# Substitutions in a minibinder against a Streptomyces I36 protein

How can a helical binder grip a surface made largely of loops? The site on this Streptomyces protein, of peptidase inhibitor family I36, mixes tyrosine rings, charged arginines, amides and exposed backbone. Nonpolar surface can gain from burial, but any polar group that gives up water needs a new partner.

Target sequence: MLAATGTLAATAGLSGTAAAGEVGVTAACPRGAFCMYTGANQTGTMYARYSNWSGTISGIKSVYNNGNPQPGYDHVNFTWQYNGNTFTKCFHYPFDTPYKTNYVGVTAKKVVWRGEC

Starting binder, 72 residues: SFEDIVRAIERFRREVMRRLRSGEFSSVEEALREIQRFREEIIRRDWRGMSKEERPEFLQRIGEFMQEVHDQ

The two are predicted to dock like this:
Amino acid sequence: MLAATGTLAATAGLSGTAAAGEVGVTAACPRGAFCMYTGANQTGTMYARYSNWSGTISGIKSVYNNGNPQPGYDHVNFTWQYNGNTFTKCFHYPFDTPYKTNYVGVTAKKVVWRGEC
Amino acid sequence: SFEDIVRAIERFRREVMRRLRSGEFSSVEEALREIQRFREEIIRRDWRGMSKEERPEFLQRIGEFMQEVHDQ
């Protein structure tokens, strides 16, 4: 009956993917997308990218590659910035790790679809 | 031909967008699933005949279309 019972819809309430804590709204990463989230463990606002992208999205605390299996085109090089430095990491699609991770709060800069890491 | 594939993508895109704007999908997620099925069908029929330049172009066009639908 506390704040956790206020709005339990997908937009502002508890979510099955946030079982621990029970406080975030979780948007499932759609099949075919690389998703960037403003909350840890795929919570908060979700930005989905279905093709190569360069730009700036600040405050990213988790990512998830839900790409379609397609040899040569199903892994993602994700580029981010933190404390003045630029980093790139390759993410598998599900069935191999890593396909998701948490960040402290990084600035997303680039998503490039590729083959095997 | 790849030109025919591009035209098929455009026809399919126009129909999906029309149905979205007229409420003929129960959700954006349903529309995205239709695009996935379309993508899979083109890959099944035509992928082997696409060149190494055409394959990423096809996937980029599908990804941009999915992005457009996602942003609805």
């Amino acid at each position: 009956m506390l704040a956790a019972t206020g709005t339990l819809a997908a937009t502002a309430g508890l979510s099955g993917t946030a079982a621990a804590g029970e406080v975030g709204v979780t948007a499932a990463c759609p099949r075919g997308a690389f998703c960037m989230y403003t909350g840890a463990n795929q919570t908060g606002t979700m930005y989905a990218r279905y093709s190569n992208w360069s730009g700036t999205i600040s405050g990213i605390k988790s990512v998830y590659n839900n790409g379609n299996p397609q040899p040569g085109y199903d892994h993602v090089n994700f580029t981010w910035q933190y404390n003045g430095n630029t980093f790139t990491k390759c993410f598998h699609y599900p069935f191999d790790t890593p396909y998701k991770t948490n960040y402290v709060g990084v600035t997303a800069k680039k998503v490039v679809w590729r083959g095997e890491c | 031909s790849f030109e025919d594939i591009v035209r098929a993508i455009e026809r399919f895109r126009r129909e999906v967008m029309r149905r979205l704007r007229s409420g003929e999908f129960s959700s954006v997620e349903e529309a995205l699933r239709e695009i996935q099925r379309f993508r899979e069908e083109i890959i099944r029929r035509d992928w082997r005949g696409m060149s190494k330049e055409e394959r990423p172009e096809f996937l980029q066009r599908i990804g941009e279309f999915m992005q457009e639908v996602h942003d609805q």

All structures and binding effects described here are computational predictions, not measurements.

At the start, the binder's helix 2 meets target R31 and N68 through Q36, while R39 rests on N68 and W47 on target Q70 and Y73. On helix 3, P56 and L59 also lie against Y73, and M66, Q67 and H70 gather around target Y50. Each candidate is built from and compared with the reference, the best design so far.

## Candidate 1: L59F/F65V

Swapped into the starting design, L59F/F65V is predicted to boost binding. Binder L59 touches only target Y73, whereas F59 reaches Q70 and P71 as well; position 65 has no steady contact before or after. The pose shifts, bringing binder Q60 onto Y73 and P56 onto target G72, while W47 leaves Q70 and Y73. The broader ring plausibly covers this loop better, though neither substitution is tested alone. Both enter the reference.

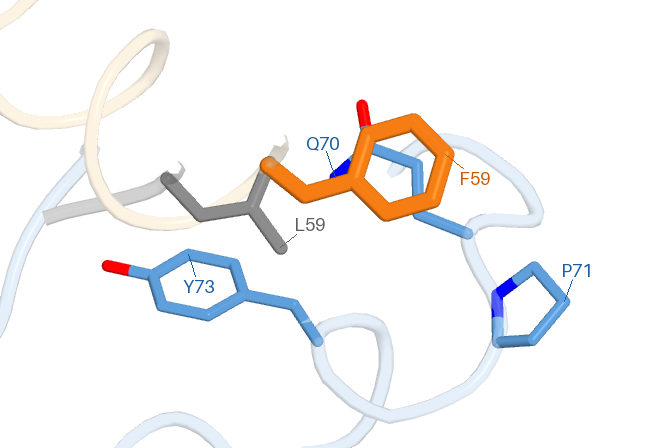
L59F, with the old side chain in gray, the new one in orange, and target Q70, P71 and Y73 in blue. The close-ups each come from a single predicted structure, whose polar contacts are dashed; only those that persist from model to model count as bonds in the text.

## Candidate 2: R33E

R33E likely makes the binder much tighter than the reference. Binder R33 has no steady contact, but E33 forms a salt bridge with target R31, and binder Q36 now packs against that arginine too. Replacing a positive charge with a negative one near R31 probably explains the gain. E33 is carried forward.

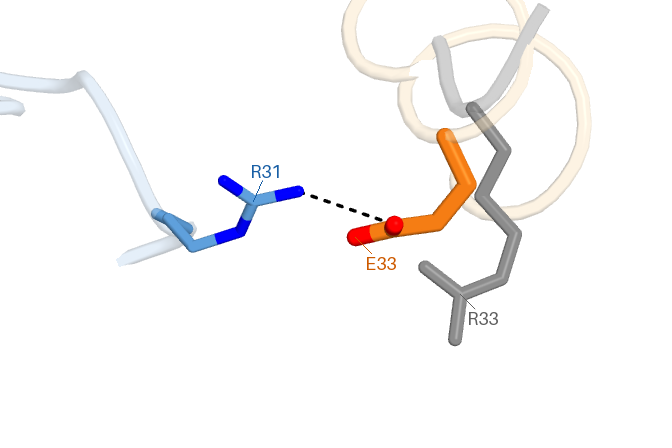
R33E beside target R31.

## Candidate 3: E33D/R39L

After E33D/R39L, the binder is predicted to show a large loss in affinity. D33 keeps the charge but, being shorter, no longer bridges to target R31. Binder R39 packs against target N68 and Q70 and hydrogen-bonds to Q70, while L39 only grazes Q70. Binder Q36 also loses its hold on R31 and N68. Either substitution could be responsible, and neither is kept.

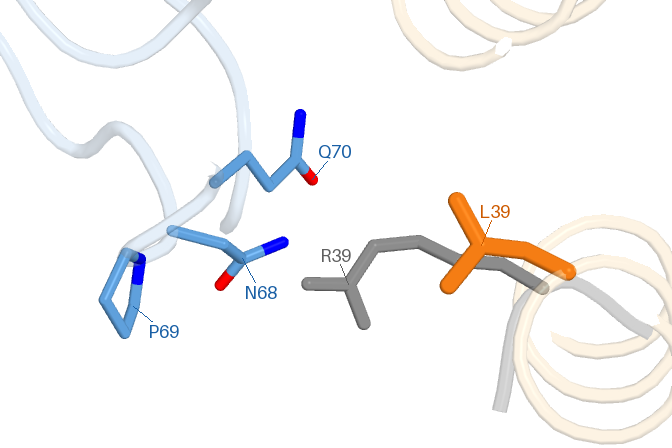
R39L with target N68, P69 and Q70.

## Candidate 4: Q60V/Q67Y

Q60V/Q67Y is expected to weaken binding greatly. In the reference, binder Q60 lies on target Y73, and Q67 hydrogen-bonds to target R49 and the backbone of A48, Y50 and S51. The candidate has no reliable pose, so its contacts are unknown, but a bulky tyrosine seems unlikely to reproduce the amide's bonds. The reference stands.

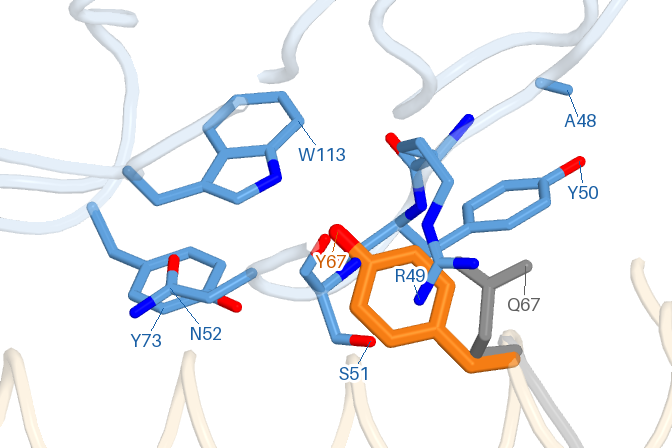
Q67Y laid onto the earlier design's pose, with target residues including A48, R49, Y50 and S51.

## Candidate 5: F59Y

In this binder, F59Y leaves predicted binding about the same. Both rings pack against target Q70, P71 and Y73, suggesting that the hydroxyl is tolerated without adding much. Elsewhere, binder E33 and E40 both lose their salt bridges to target R31, so the contacts do not fully explain the tie. F59 stays.

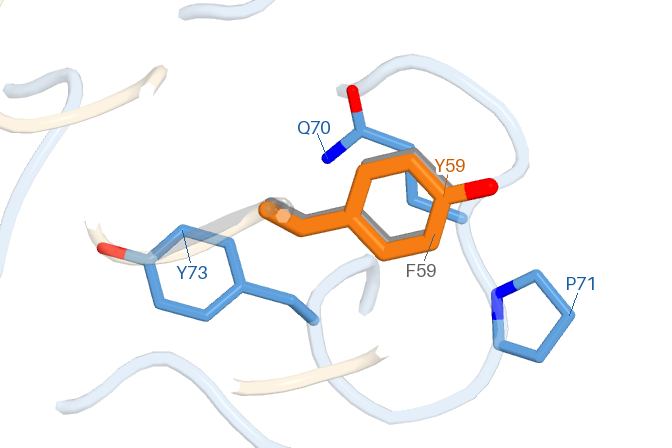
F59Y against target Q70, P71 and Y73.

## Candidate 6: E40K/M66L

Introduced into the reference, E40K/M66L sharply impairs modelled binding. Binder E40 pairs with target R31, whereas K40 puts a like charge beside it. L66 still touches target Y50, as M66 does, but binder L32 loses that ring. Repulsion is a natural explanation, although the branched leucine may share the blame. Both substitutions are dropped.

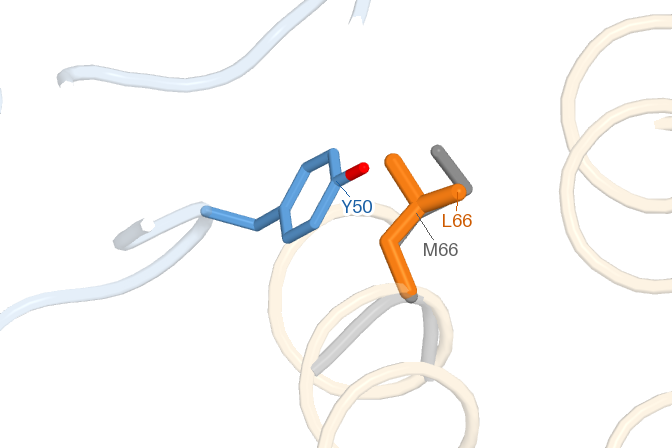
M66L near target Y50, with the old binder laid onto the new pose.

## Candidate 7: R39F/E64S

R39F/E64S likely makes the binder far looser, and no dependable pose emerges. Binder E64 only brushes target S51, while R39 packs and hydrogen-bonds at target Q70. Phenylalanine cannot supply that bond, which makes position 39 the likelier cause, though this is unproven. The reference is unchanged.

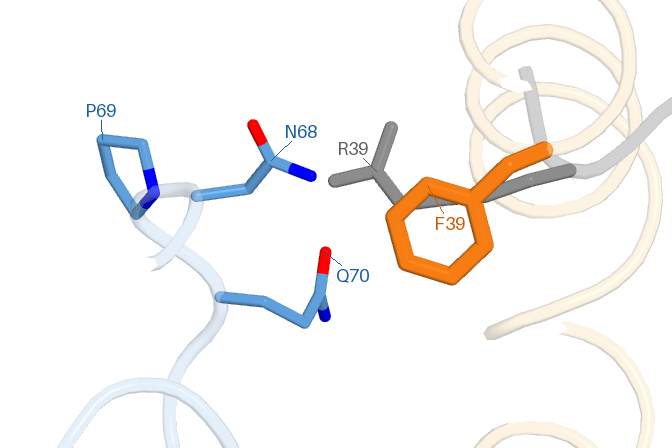
R39F beside target N68, P69 and Q70.

## Candidate 8: Q67V

After Q67V, computed affinity falls far below that of the reference, and the pose is uncertain. This lone substitution isolates position 67. Glutamine's amide can both donate and accept hydrogen bonds along the target backbone at A48, Y50 and S51. Short, nonpolar valine can do neither, which probably accounts for the loss. Q67 is retained.

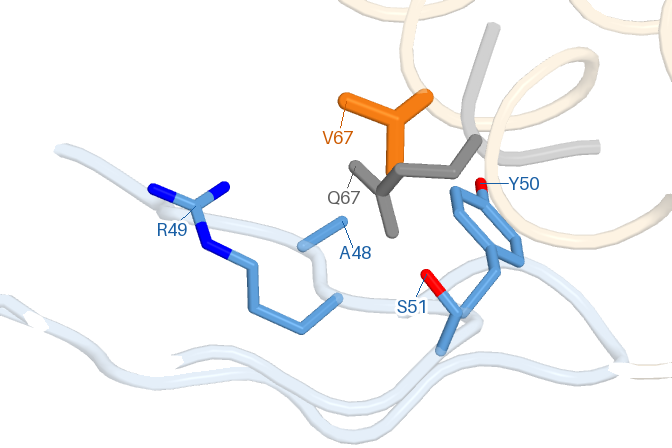
Q67V with target A48, R49, Y50 and S51.

## Candidate 9: P56L/M66Y

P56L/M66Y is expected to weaken binding severely. In the reference, binder P56 rests on target G72 and M66 on target Y50. Both replacements are larger and might crowd those surfaces, but without a trustworthy pose the contacts cannot settle the cause. Neither is adopted.

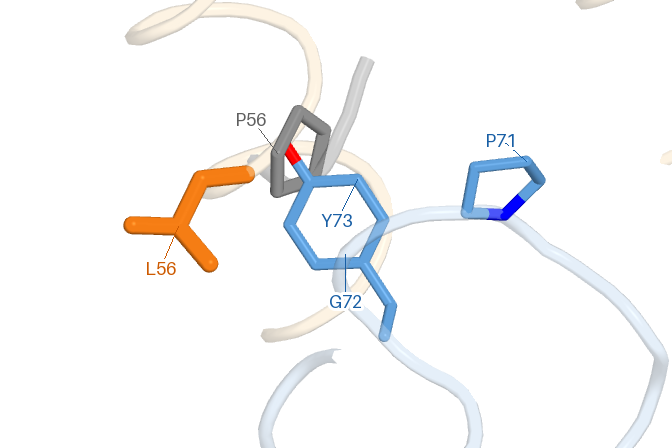
P56L near target P71, G72 and Y73.

## Candidate 10: L32I/F59D

In this binder, L32I/F59D greatly reduces predicted binding and leaves no convincing pose. Binder L32 packs against target Y50, and isoleucine moves its branch closer to the backbone. Aspartate replaces the ring covering target Q70, P71 and Y73 with a small charged group that is costly to bury. That looks the harsher change, but the effects cannot be separated. The pair is discarded.

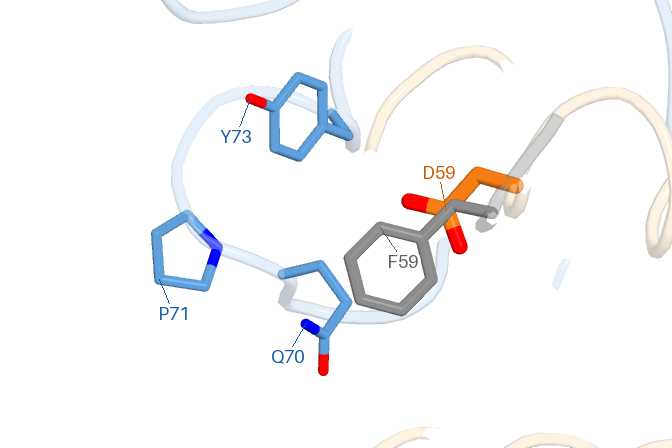
F59D facing target Q70, P71 and Y73.

## Candidate 11: M66Y

Swapped in alone, M66Y is predicted to impair binding heavily. Y66 still packs against target Y50, but the pose shifts. Binder W47, R55 and P56 settle on target Y73, while L32 leaves Y50 and Q36 loses its hydrogen bond to the backbone of target R31. Flexible methionine may fit where a rigid ring displaces its neighbours. This substitution could also suffice to explain candidate 9. M66 stays.

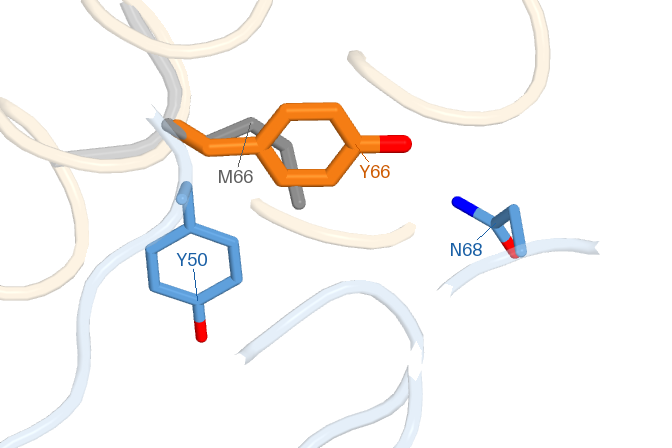
M66Y with target Y50 and N68, the old binder laid onto the new pose.

## Candidate 12: L32Y/Q36R

L32Y/Q36R likely yields a much looser binder. Y32 hardly reaches target Y50, on which L32 packs. R36 has no steady contact, giving up the glutamine's hydrogen bonds to target N68 and the R31 backbone, and binder E33 loses its salt bridge. Added bulk and a positive charge near R31 may both hurt. The reference holds.

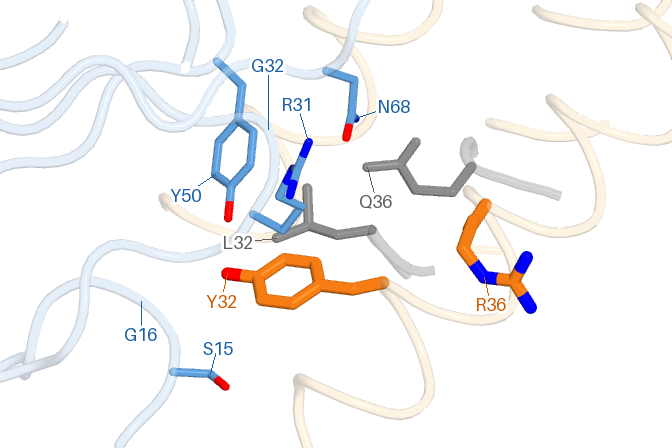
Q36R and L32Y among target residues including R31, Y50 and N68.

## Candidate 13: Q60W/Q67S

After Q60W/Q67S, the binder is expected to show a steep drop in affinity, with no reliable pose. Serine is polar but probably too short to reach the target backbone around Y50 as Q67 does. What tryptophan does in place of binder Q60, at target Y73, remains unknown. Both glutamines are kept.

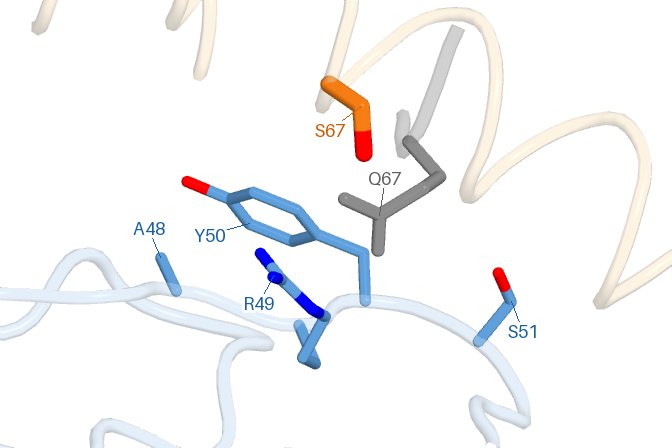
Q67S with target A48, R49, Y50 and S51.

## Candidate 14: G63A/Q67L

G63A/Q67L is expected to weaken binding greatly. The binder takes a different pose, in which neither new residue has a steady contact. Leucine approaches glutamine in size but lacks its amide, consistent with a need for hydrogen bonding at position 67. Binder G63 skims target Y50 and S51, so a methyl there might also intrude. Neither substitution goes forward.

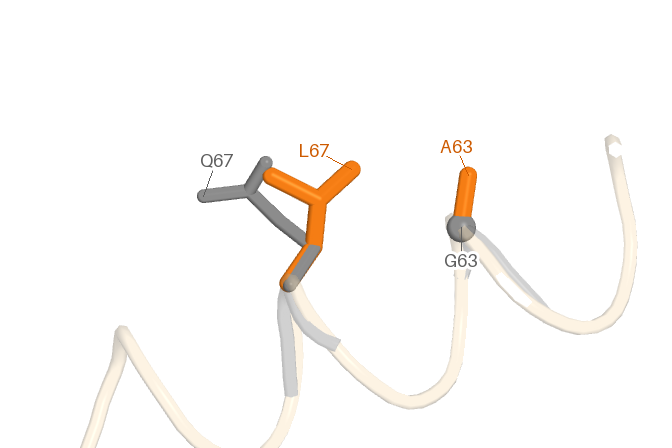
Q67L and G63A, with the old binder laid onto the new pose and no target residue close enough to draw.

## Candidate 15: Q60F/M66I

In this binder, Q60F/M66I sharply reduces computed binding, and the pose cannot be trusted. The substitutions alter the binder's contacts with target Y73 and Y50, respectively. Branched isoleucine may fit beside Y50 less well than methionine, but the phenylalanine could also be at fault. The reference remains.

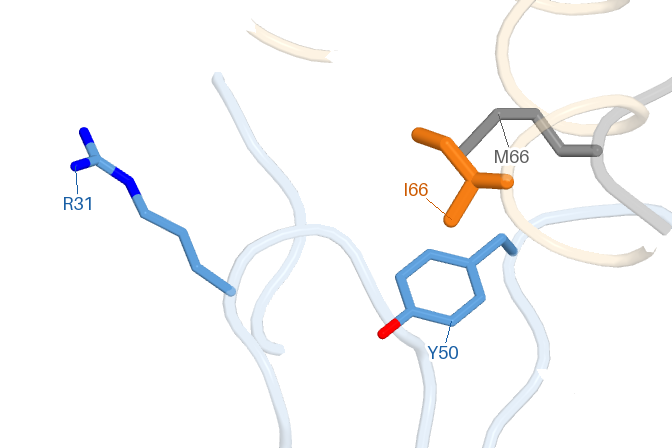
M66I near target R31 and Y50.

## Candidate 16: Q36H/P56I

Swapped into the reference, Q36H/P56I is predicted to boost binding. Like Q36, H36 packs on target R31 and hydrogen-bonds to its backbone, though the bond to target N68 disappears. I56 rests on target G72, as P56 does. Binder R39 no longer sits close to the like-charged R31, which may help, but W47 and F59 lose touch with target P71. The contacts do not clearly explain the gain or assign it to either substitution. Both join the reference.

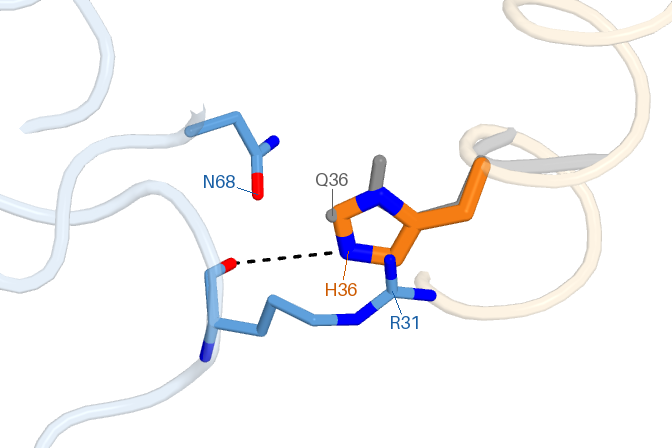
Q36H with target R31 and N68, the old binder laid onto the new pose.

## Candidate 17: G63I/M66H

G63I/M66H likely makes the binder far looser than the new reference. The pose changes, and neither I63 nor H66 makes a steady contact. Isoleucine adds bulk where glycine skims target Y50 and S51, and histidine puts a polar ring where methionine packs on Y50. Either could dislodge helix 3, and neither is kept.

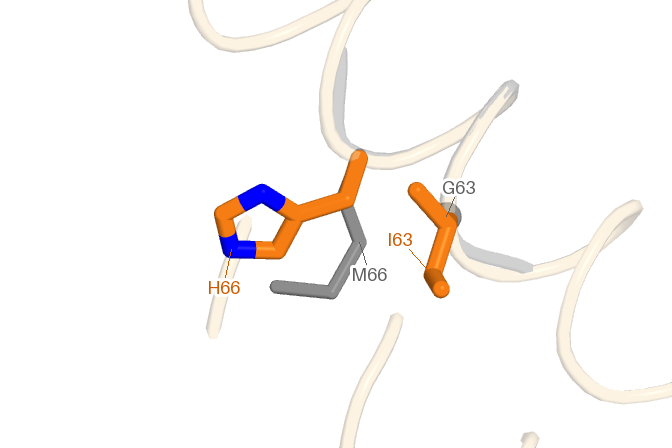
M66H and G63I, with the old binder laid onto the new pose and no target residue near enough to draw.

## What the predictions favor at this site

The best design is candidate 16, which carries R33E, Q36H, P56I, L59F and F65V. Its interface is modelled with confidence, and it is predicted to bind far better than the starting design.

Final binder: SFEDIVRAIERFRREVMRRLRSGEFSSVEEALEEIHRFREEIIRRDWRGMSKEERIEFFQRIGEVMQEVHDQ

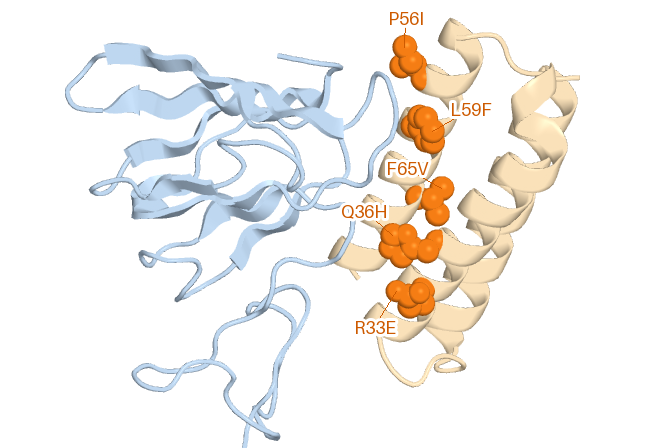
The final complex, with the target in pale blue, the binder in pale orange and the side chains that differ from the start as orange spheres.

Around target R31, the predictions favor glutamates at binder positions 33 and 40, with histidine or glutamine at 36 to bond to the backbone. R33E is the clearest single gain, and every candidate that adds a positive charge at 36 or 40 fares badly, though each carries a second substitution.

Around target Y50, they favor glutamine at binder 67 for backbone hydrogen bonds, flexible methionine at 66, leucine at 32 and the small glycine at 63, with the untested H70 packing alongside. Valine at 67 and tyrosine at 66 each do great harm alone, while the evidence for 32 and 63 comes only from pairs.

Along the target loop from Q70 to Y73, they favor phenylalanine or tyrosine at binder 59, supported by arginine at 39, isoleucine at 56 and glutamine at 60. Overall, avoid like charges beside target R31, rigid bulk against target Y50, and nonpolar replacements for the binder's hydrogen-bonding side chains.